User: The target is the tRNA intron endonuclease catalytic domain-containing protein from Acidilobus: MPESPSDPYEEAYSLIKEKGDWLGALNALEKRQADFVLFLVYYDLKRRGKRVRLGPRPRTLLLEDRPGKIAEVLVLSEGTIVRPLEIAEWSRLAVSDSHDPVVAVVDESGGVTYYEARTVKELT

The starting nanobody is: QVQLQESGGGLVQPGGSLRLSCAASGSPIKGYIMGWYRQPPGKQREWVATITPDGDTNYADSVKGRFAISRDNAKNTVYLQMNDLKPEDTAVYYCNAIRFRRSSWGQGTQVTVSS

Predicted structure:
Amino acid sequence: MPESPSDPYEEAYSLIKEKGDWLGALNALEKRQADFVLFLVYYDLKRRGKRVRLGPRPRTLLLEDRPGKIAEVLVLSEGTIVRPLEIAEWSRLAVSDSHDPVVAVVDESGGVTYYEARTVKELT
Amino acid sequence: QVQLQESGGGLVQPGGSLRLSCAASGSPIKGYIMGWYRQPPGKQREWVATITPDGDTNYADSVKGRFAISRDNAKNTVYLQMNDLKPEDTAVYYCNAIRFRRSSWGQGTQVTVSS
Repeated sequence: MPESPSDPYEEAYSLIKEKGDWLGALNALEKRQADFVLFLVYYDLKRRGKRVRLGPRPRTLLLEDRPGKIAEVLVLSEGTIVRPLEIAEWSRLAVSDSHDPVVAVVDESGGVTYYEARTVKELT
Repeated sequence: QVQLQESGGGLVQPGGSLRLSCAASGSPIKGYIMGWYRQPPGKQREWVATITPDGDTNYADSVKGRFAISRDNAKNTVYLQMNDLKPEDTAVYYCNAIRFRRSSWGQGTQVTVSS
């Protein structure tokens, strides 16, 4: 038997993949106090065939697009207010862990847009 | 918040058809995951069909091939076309809308399939 209780995002994903039960997925996430917005990005990446797991920092996911190429995805909702220094600090920490920093923005329709968030070393 | 009102239920003979409508107000449905659920007499509410904002649909095995869910975002309405109805389809049918962490239910519409 899989270890379903230890990963609420995989549990929710399986309910949709196997049954199309979005309400069941929402309820499972709420029962585990998991983040539905984080799940929307998790789902978007998983359905694209990506390897995805929970990230080391709050509201983050790890995406392995190619072997040894790990992106750290910081998930934000459209309309969320963040301080610019929070993004800069997170990006530095992700880079220090050898993760490519990516910001995912979830709009009000559930659409996800991805942005590279690496510091630009030189402007010309 | 979105408010939902179902309509189109009634008494129908086995093999017949009905189209349920779920009219939404208070918010556009274009960003919502919309679904139909039903509660047969004396049983728990069960999932019937779901349609995502981009139009992807899923159905319970018991209705697959007989029921079709659709959405018309311009009319802010979701439909359930029910064909080849059977006595076991008798239930109160509920519309459900999910966005982010919230879900909303309609009041339900009775469908009775009987000779």

Where is the site?

Expert: It spans the target's helical W22, L23, L26, F36, V37, L40 and R47, with loops around G20 and E108. Numbering is sequential along each chain, with no antibody scheme. Mutated residues are the binder's, and their partners are the target's. All structures and binding effects are computed, not measured, and may be mistaken.

User: The start has no reliable pose, so its contacts are unknown. Any binding benefit from T52→Y + N96→V + F100→Y?

Expert: None, it's a predicted liability. This design also fails to settle on the target, leaving no contacts to explain the drop. The start remains the incumbent, our best so far.

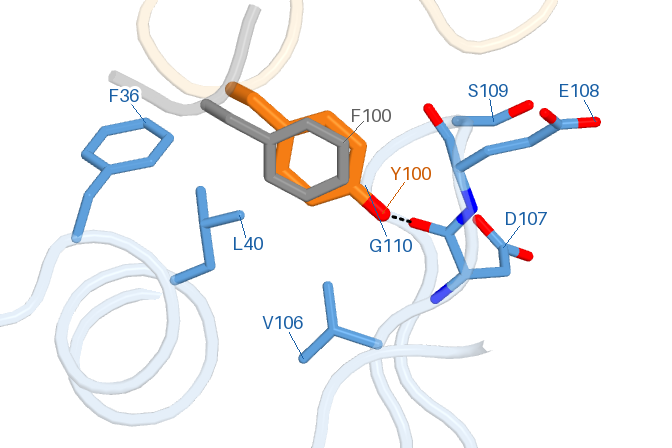
F100→Y near target F36, L40 and E108, with the old side chain gray, the new one orange and target residues blue. These views use one predicted model apiece and draw its polar contacts as dashes; only those that persist from model to model count as bonds in the text.

User: Can I order I29→V + G31→T + N58→Q, again with no known contacts, without worrying about losing binding?

Expert: Yes, binding should improve, and this becomes the incumbent. A pose emerges: T31 in CDR1 rests on S109, while Q58 in CDR2 lies against G20 and hydrogen-bonds to the I16 backbone. V29 finds no lasting partner. Glutamine's extra reach may help, but the mutations share the credit.

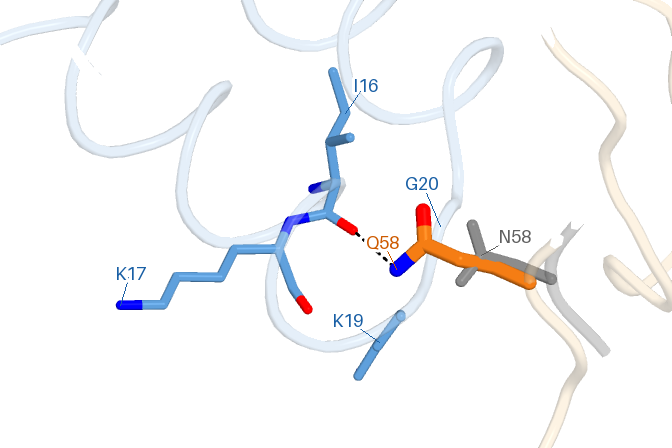
N58→Q with target I16, K19 and G20.

User: T57 has no stable contact. In CDR3, I98 touches W22, L23 and F36, and F100 touches V37, D107 and E108. What's your best estimate: does T57→I + I98→L + F100→Y strengthen, weaken or preserve binding?

Expert: Preserves it, by this estimate, so the incumbent stays. I57 remains unengaged, L98 keeps only W22, and Y100 meets V37, L40 and E108 through G110. Binder T50 loses W22. Gains and losses may cancel.

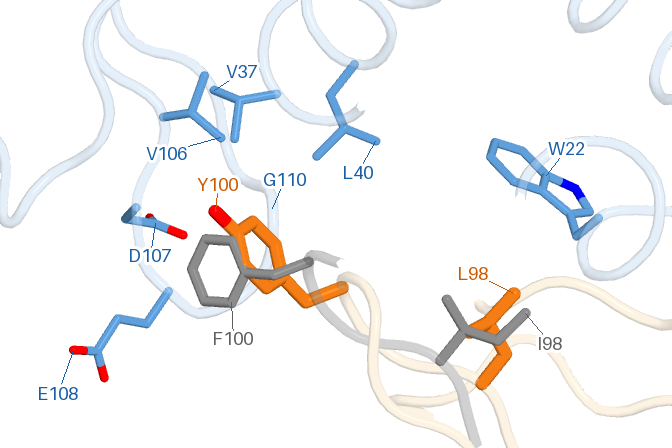
F100→Y + I98→L with target W22, V37, L40 and E108.

User: R101 lies against F36. Explain what R101→L does to binding.

Expert: It severely impairs predicted binding, and we keep the incumbent. The design loses its defined pose. Although F36 is hydrophobic, leucine may suit this loop position less well than a polar side chain.

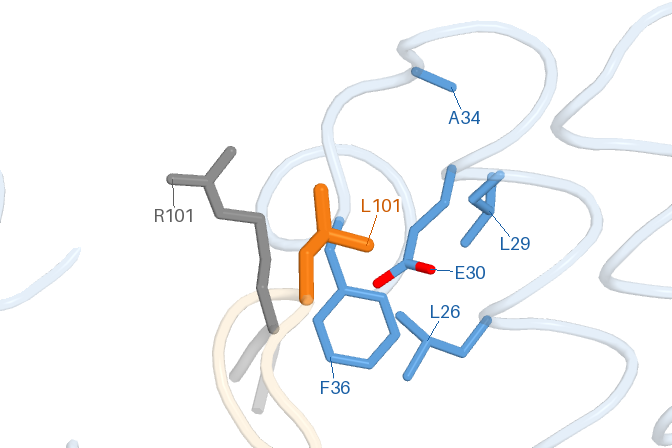
R101→L with target L26, E30 and F36.

User: T57 and R102 lack lasting partners, and F100 touches V37, D107 and E108. Any binding benefit from T57→I + F100→Y + R102→D?

Expert: Yes, a large predicted benefit, making this the incumbent. Y100 nestles against F36, V37, S77 and E108. Binder P53 gains S109, and binder D56 forms a salt bridge with target R47. Neither I57 nor D102 engages steadily. The earlier T57→I + F100→Y design was neutral, so D102 may help indirectly, but that design also carried I98→L.

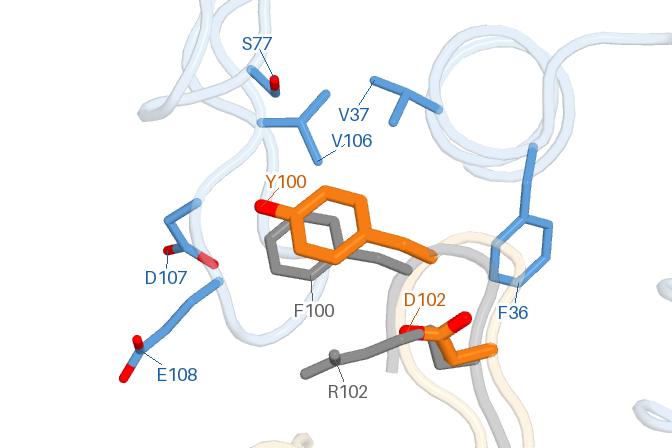
F100→Y + R102→D with target F36, V37, S77 and E108.

User: Q58 holds I16 and G20, I98 touches W22, L23, L26 and F36, and Y100 has those new contacts. Can I safely order Q58→Y + I98→M + Y100→R?

Expert: No, predicted binding drops sharply, and the incumbent stands. No dependable pose remains. Arginine may fit poorly beside F36 and V37, and tyrosine may not reproduce glutamine's backbone bond, but the effects can't be separated.

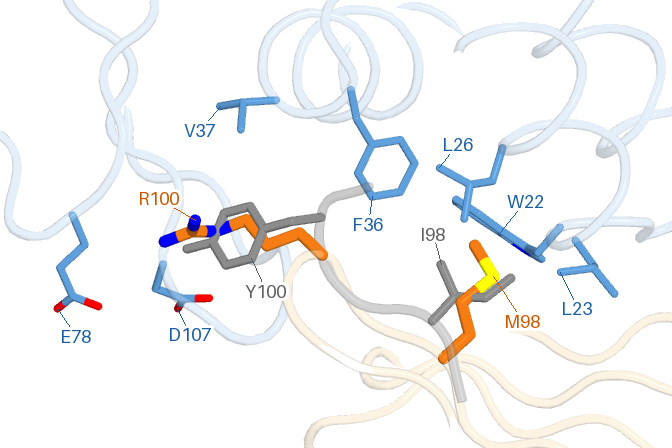
Y100→R + I98→M with target W22, L23, F36 and V37.

User: K30 grazes S109, P53 rests on it, and D56 pairs with R47. Would you estimate that K30→Y + P53→V + D56→K strengthens, weakens or preserves binding?

Expert: Weakens, by this estimate, so we pass on it. None of the new residues holds a contact. Lysine puts a positive charge near target R47, which may repel it, and losing proline may loosen CDR2.

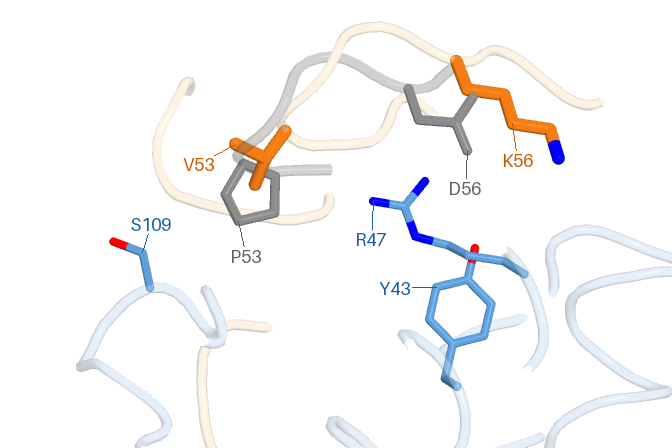
D56→K + P53→V with target Y43, R47 and S109.

User: T31 sits on S109, I98 spans W22, L23, L26 and F36, and S103 brushes L23 and L26. Explain what T31→S + I98→V + S103→A does.

Expert: It impairs predicted binding, leaving the incumbent in place. S31 only skims E108 and S109, V98 loses W22 and L23, and A103 disengages. Each side chain shrinks, probably leaving gaps.

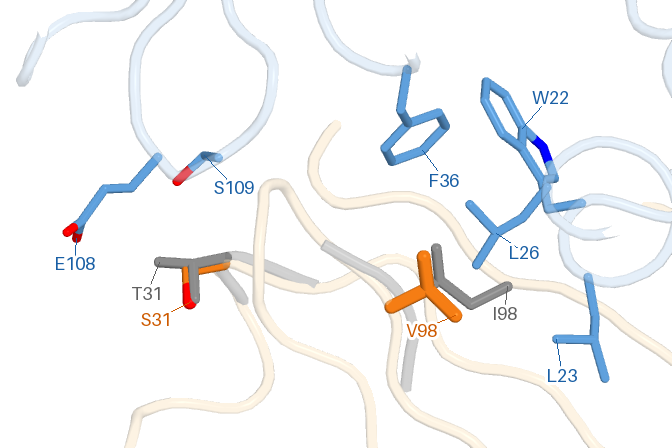
I98→V + T31→S with target W22, L23, F36 and S109.

User: T31 touches S109, T50 touches W22 and hydrogen-bonds to the G20 backbone, and Y100 meets F36, V37, S77 and E108. Any benefit from T31→Q + T50→A + Y100→V?

Expert: None, it's a predicted liability and isn't kept. Q31 merely brushes E108 and S109. A50 has no hydroxyl for the backbone bond, and V100 only grazes its surroundings, probably too small to fill the ring's space.

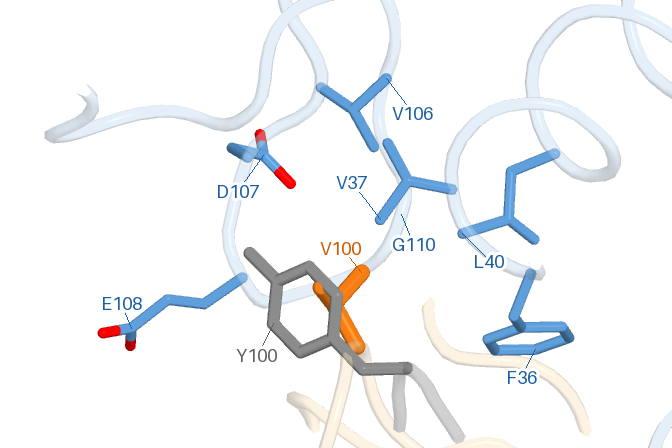
Y100→V with target F36, V37, L40 and E108.

User: I98 still contacts W22, L23, L26 and F36. Can I order I98→L alone without losing binding?

Expert: Yes, binding should improve, giving a new incumbent. L98 keeps just W22 and L23, but binder N96 gains L23, Y100 gains V106, and R101 hydrogen-bonds to the E78 backbone. Binder Y37 loses its bonds to D21 and L23, and binder R99 loses packing against E108. Moving the side chain's branch outward may let CDR3 seat better.

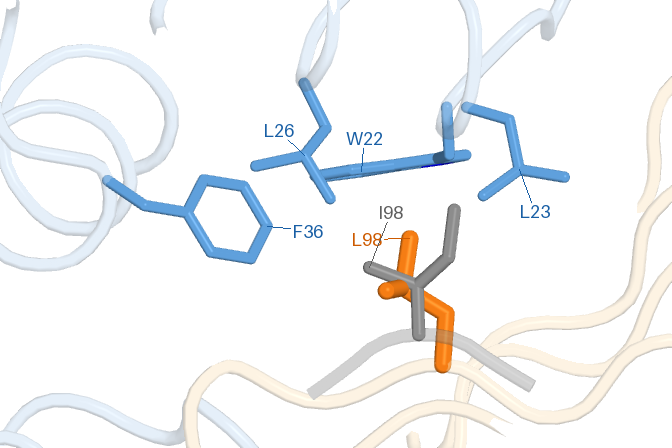
I98→L with target W22, L23, L26 and F36.

User: T31 and P53 both rest on S109, while D102 has no regular partner. What's your estimate for T31→L + P53→N + D102→R?

Expert: It greatly weakens binding, by this estimate, so the incumbent holds. N53 bonds to the S109 backbone, but L31 makes only glancing contact and R102 nothing steady. Binder Y37 and R99 gain hydrogen bonds, yet binder N96 and L98 lose L23, and Y100 loses F36. The added bonds apparently can't repay the lost hydrophobic packing.

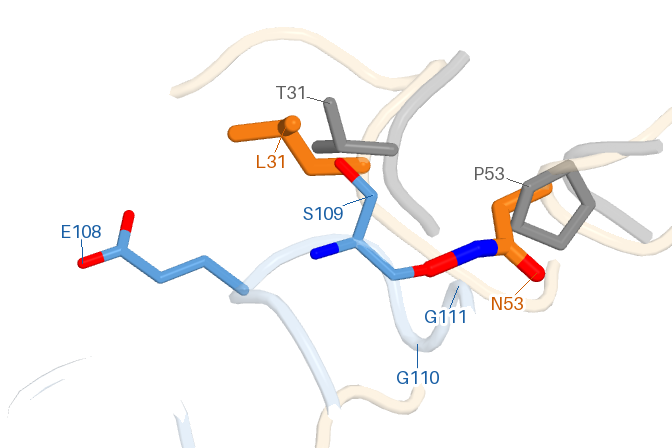
P53→N + T31→L with target E108, S109 and G110.

User: T52 touches W22, D54 pairs with R47, and Y100 lies among F36, V37, L40, S77 and V106 through E108. Explain what T52→R + D54→F + Y100→E does.

Expert: It badly impairs predicted binding and is set aside. The design has no settled pose. Phenylalanine can't form the salt bridge, and glutamate brings negative charge to a greasy patch bordered by D107 and E108. Either could contribute.

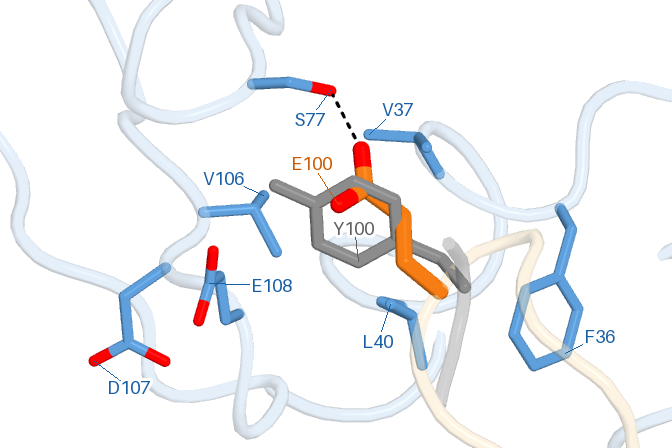
Y100→E with target F36, V37, D107 and E108.

User: T31 touches S109, Y100 fills that patch, and R101 bonds to the E78 backbone. Any benefit from T31→L + Y100→L + R101→S?

Expert: None, it's a major predicted liability, and the incumbent stays. The L31 backbone bonds to S109, and L100 and S101 both hydrogen-bond with E108. However, L100 packs against only V37 and E108, suggesting that leucine can't replace the ring's broad coverage.

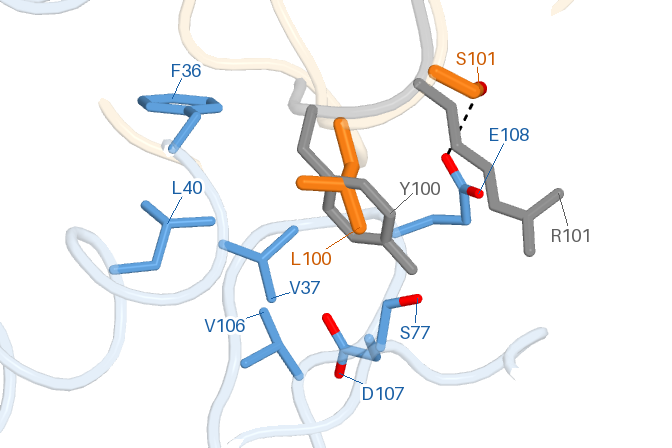
Y100→L + R101→S with target F36, V37, L40 and E108.

User: L98 touches W22 and L23, with Y100 and R101 as before. Can I order L98→I + Y100→L + R101→S without worry?

Expert: No, binding likely drops, so we keep the incumbent. I98 regains L26 and F36, and S101 bonds to E108, but binder N96 loses L23. L100 again gives up F36, L40 and V106, a plausible cost in both designs.

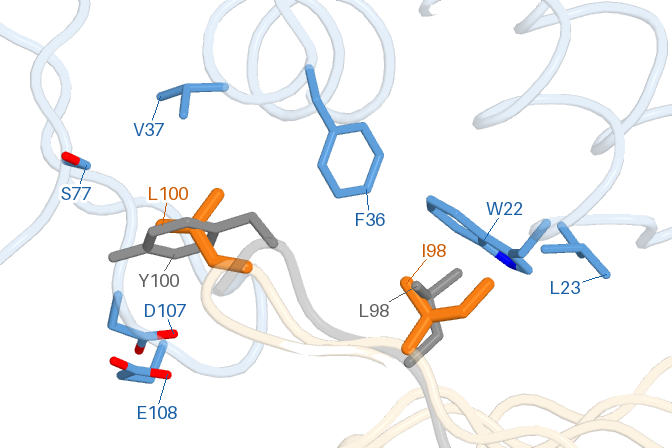
Y100→L + L98→I with target W22, L23, F36 and V37.

User: K30 has no lasting contact, D56 pairs with R47, and R101 bonds to the E78 backbone. Does K30→R + D56→T + R101→S strengthen, weaken or preserve binding?

Expert: Strengthens, by this estimate, and it becomes the incumbent. R30 brushes S109 and binder T31 gains E108, while T56 and S101 have no stable partners. These contacts hardly explain the gain. Binder D54 still pairs with target R47, perhaps making D56 dispensable.

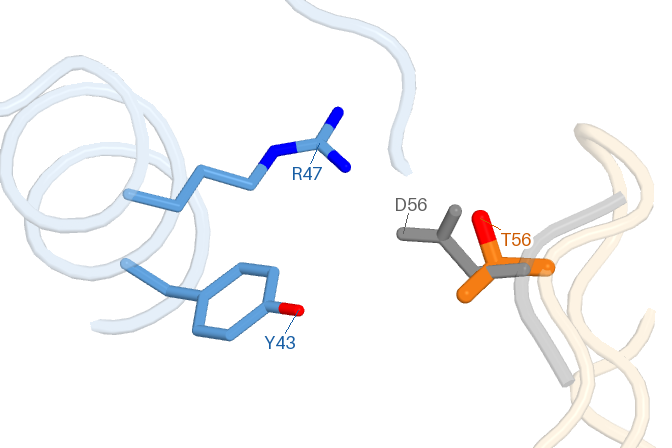
D56→T with target Y43 and R47.

User: T50 bonds to the G20 backbone, R99 forms a salt bridge with E108, and Y100 occupies its usual patch. Explain what T50→G + R99→V + Y100→H does.

Expert: It heavily impairs predicted binding and isn't adopted. No clear pose survives. Losing the hydroxyl, losing the charge and shrinking the ring may all contribute.

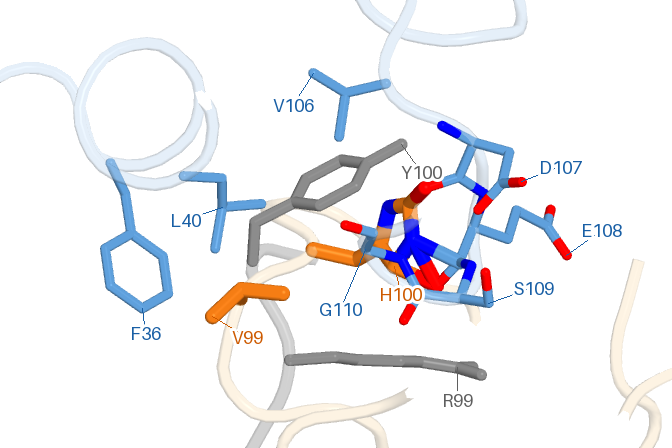
Y100→H + R99→V with target F36, L40 and E108.

User: Which design is best overall, and what does this target want?

Expert: The incumbent, carrying I29→V + K30→R + G31→T + D56→T + T57→I + N58→Q + I98→L + F100→Y + R101→S + R102→D, is predicted to bind far better than the start: QVQLQESGGGLVQPGGSLRLSCAASGSPVRTYIMGWYRQPPGKQREWVATITPDGTIQYADSVKGRFAISRDNAKNTVYLQMNDLKPEDTAVYYCNALRYSDSSWGQGTQVTVSS

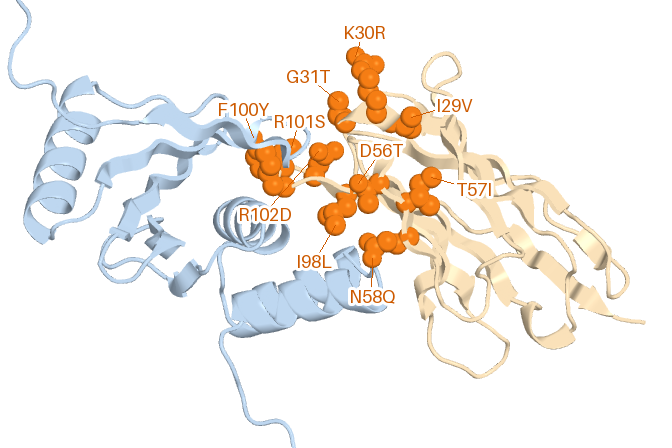
The final complex, with the target pale blue, the binder pale orange and mutated side chains as orange spheres.

The predictions favor a hydrophobic center in CDR3: leucine at 98 against target W22, L23 and F36, and tyrosine at 100 over F36, V37, L40 and V106. Binder I33 adds packing on W22, and binder Y37, N96 and W105 surround L23.

Around that center, they favor polar anchors. Binder T50 and framework W47 bond to the G20 backbone, and Q58 to the I16 backbone. Binder D54 pairs with target R47, and binder R99 with E108. Compact T31 and P53 fit against target S109.

They disfavor leucine at 101, though serine is tolerated. Smaller or charged residues at 100, lysine at 56 and removal of the polar anchors also look costly, although these were only tried alongside other mutations. Extra hydrogen bonds are not predicted to compensate for lost packing at the center.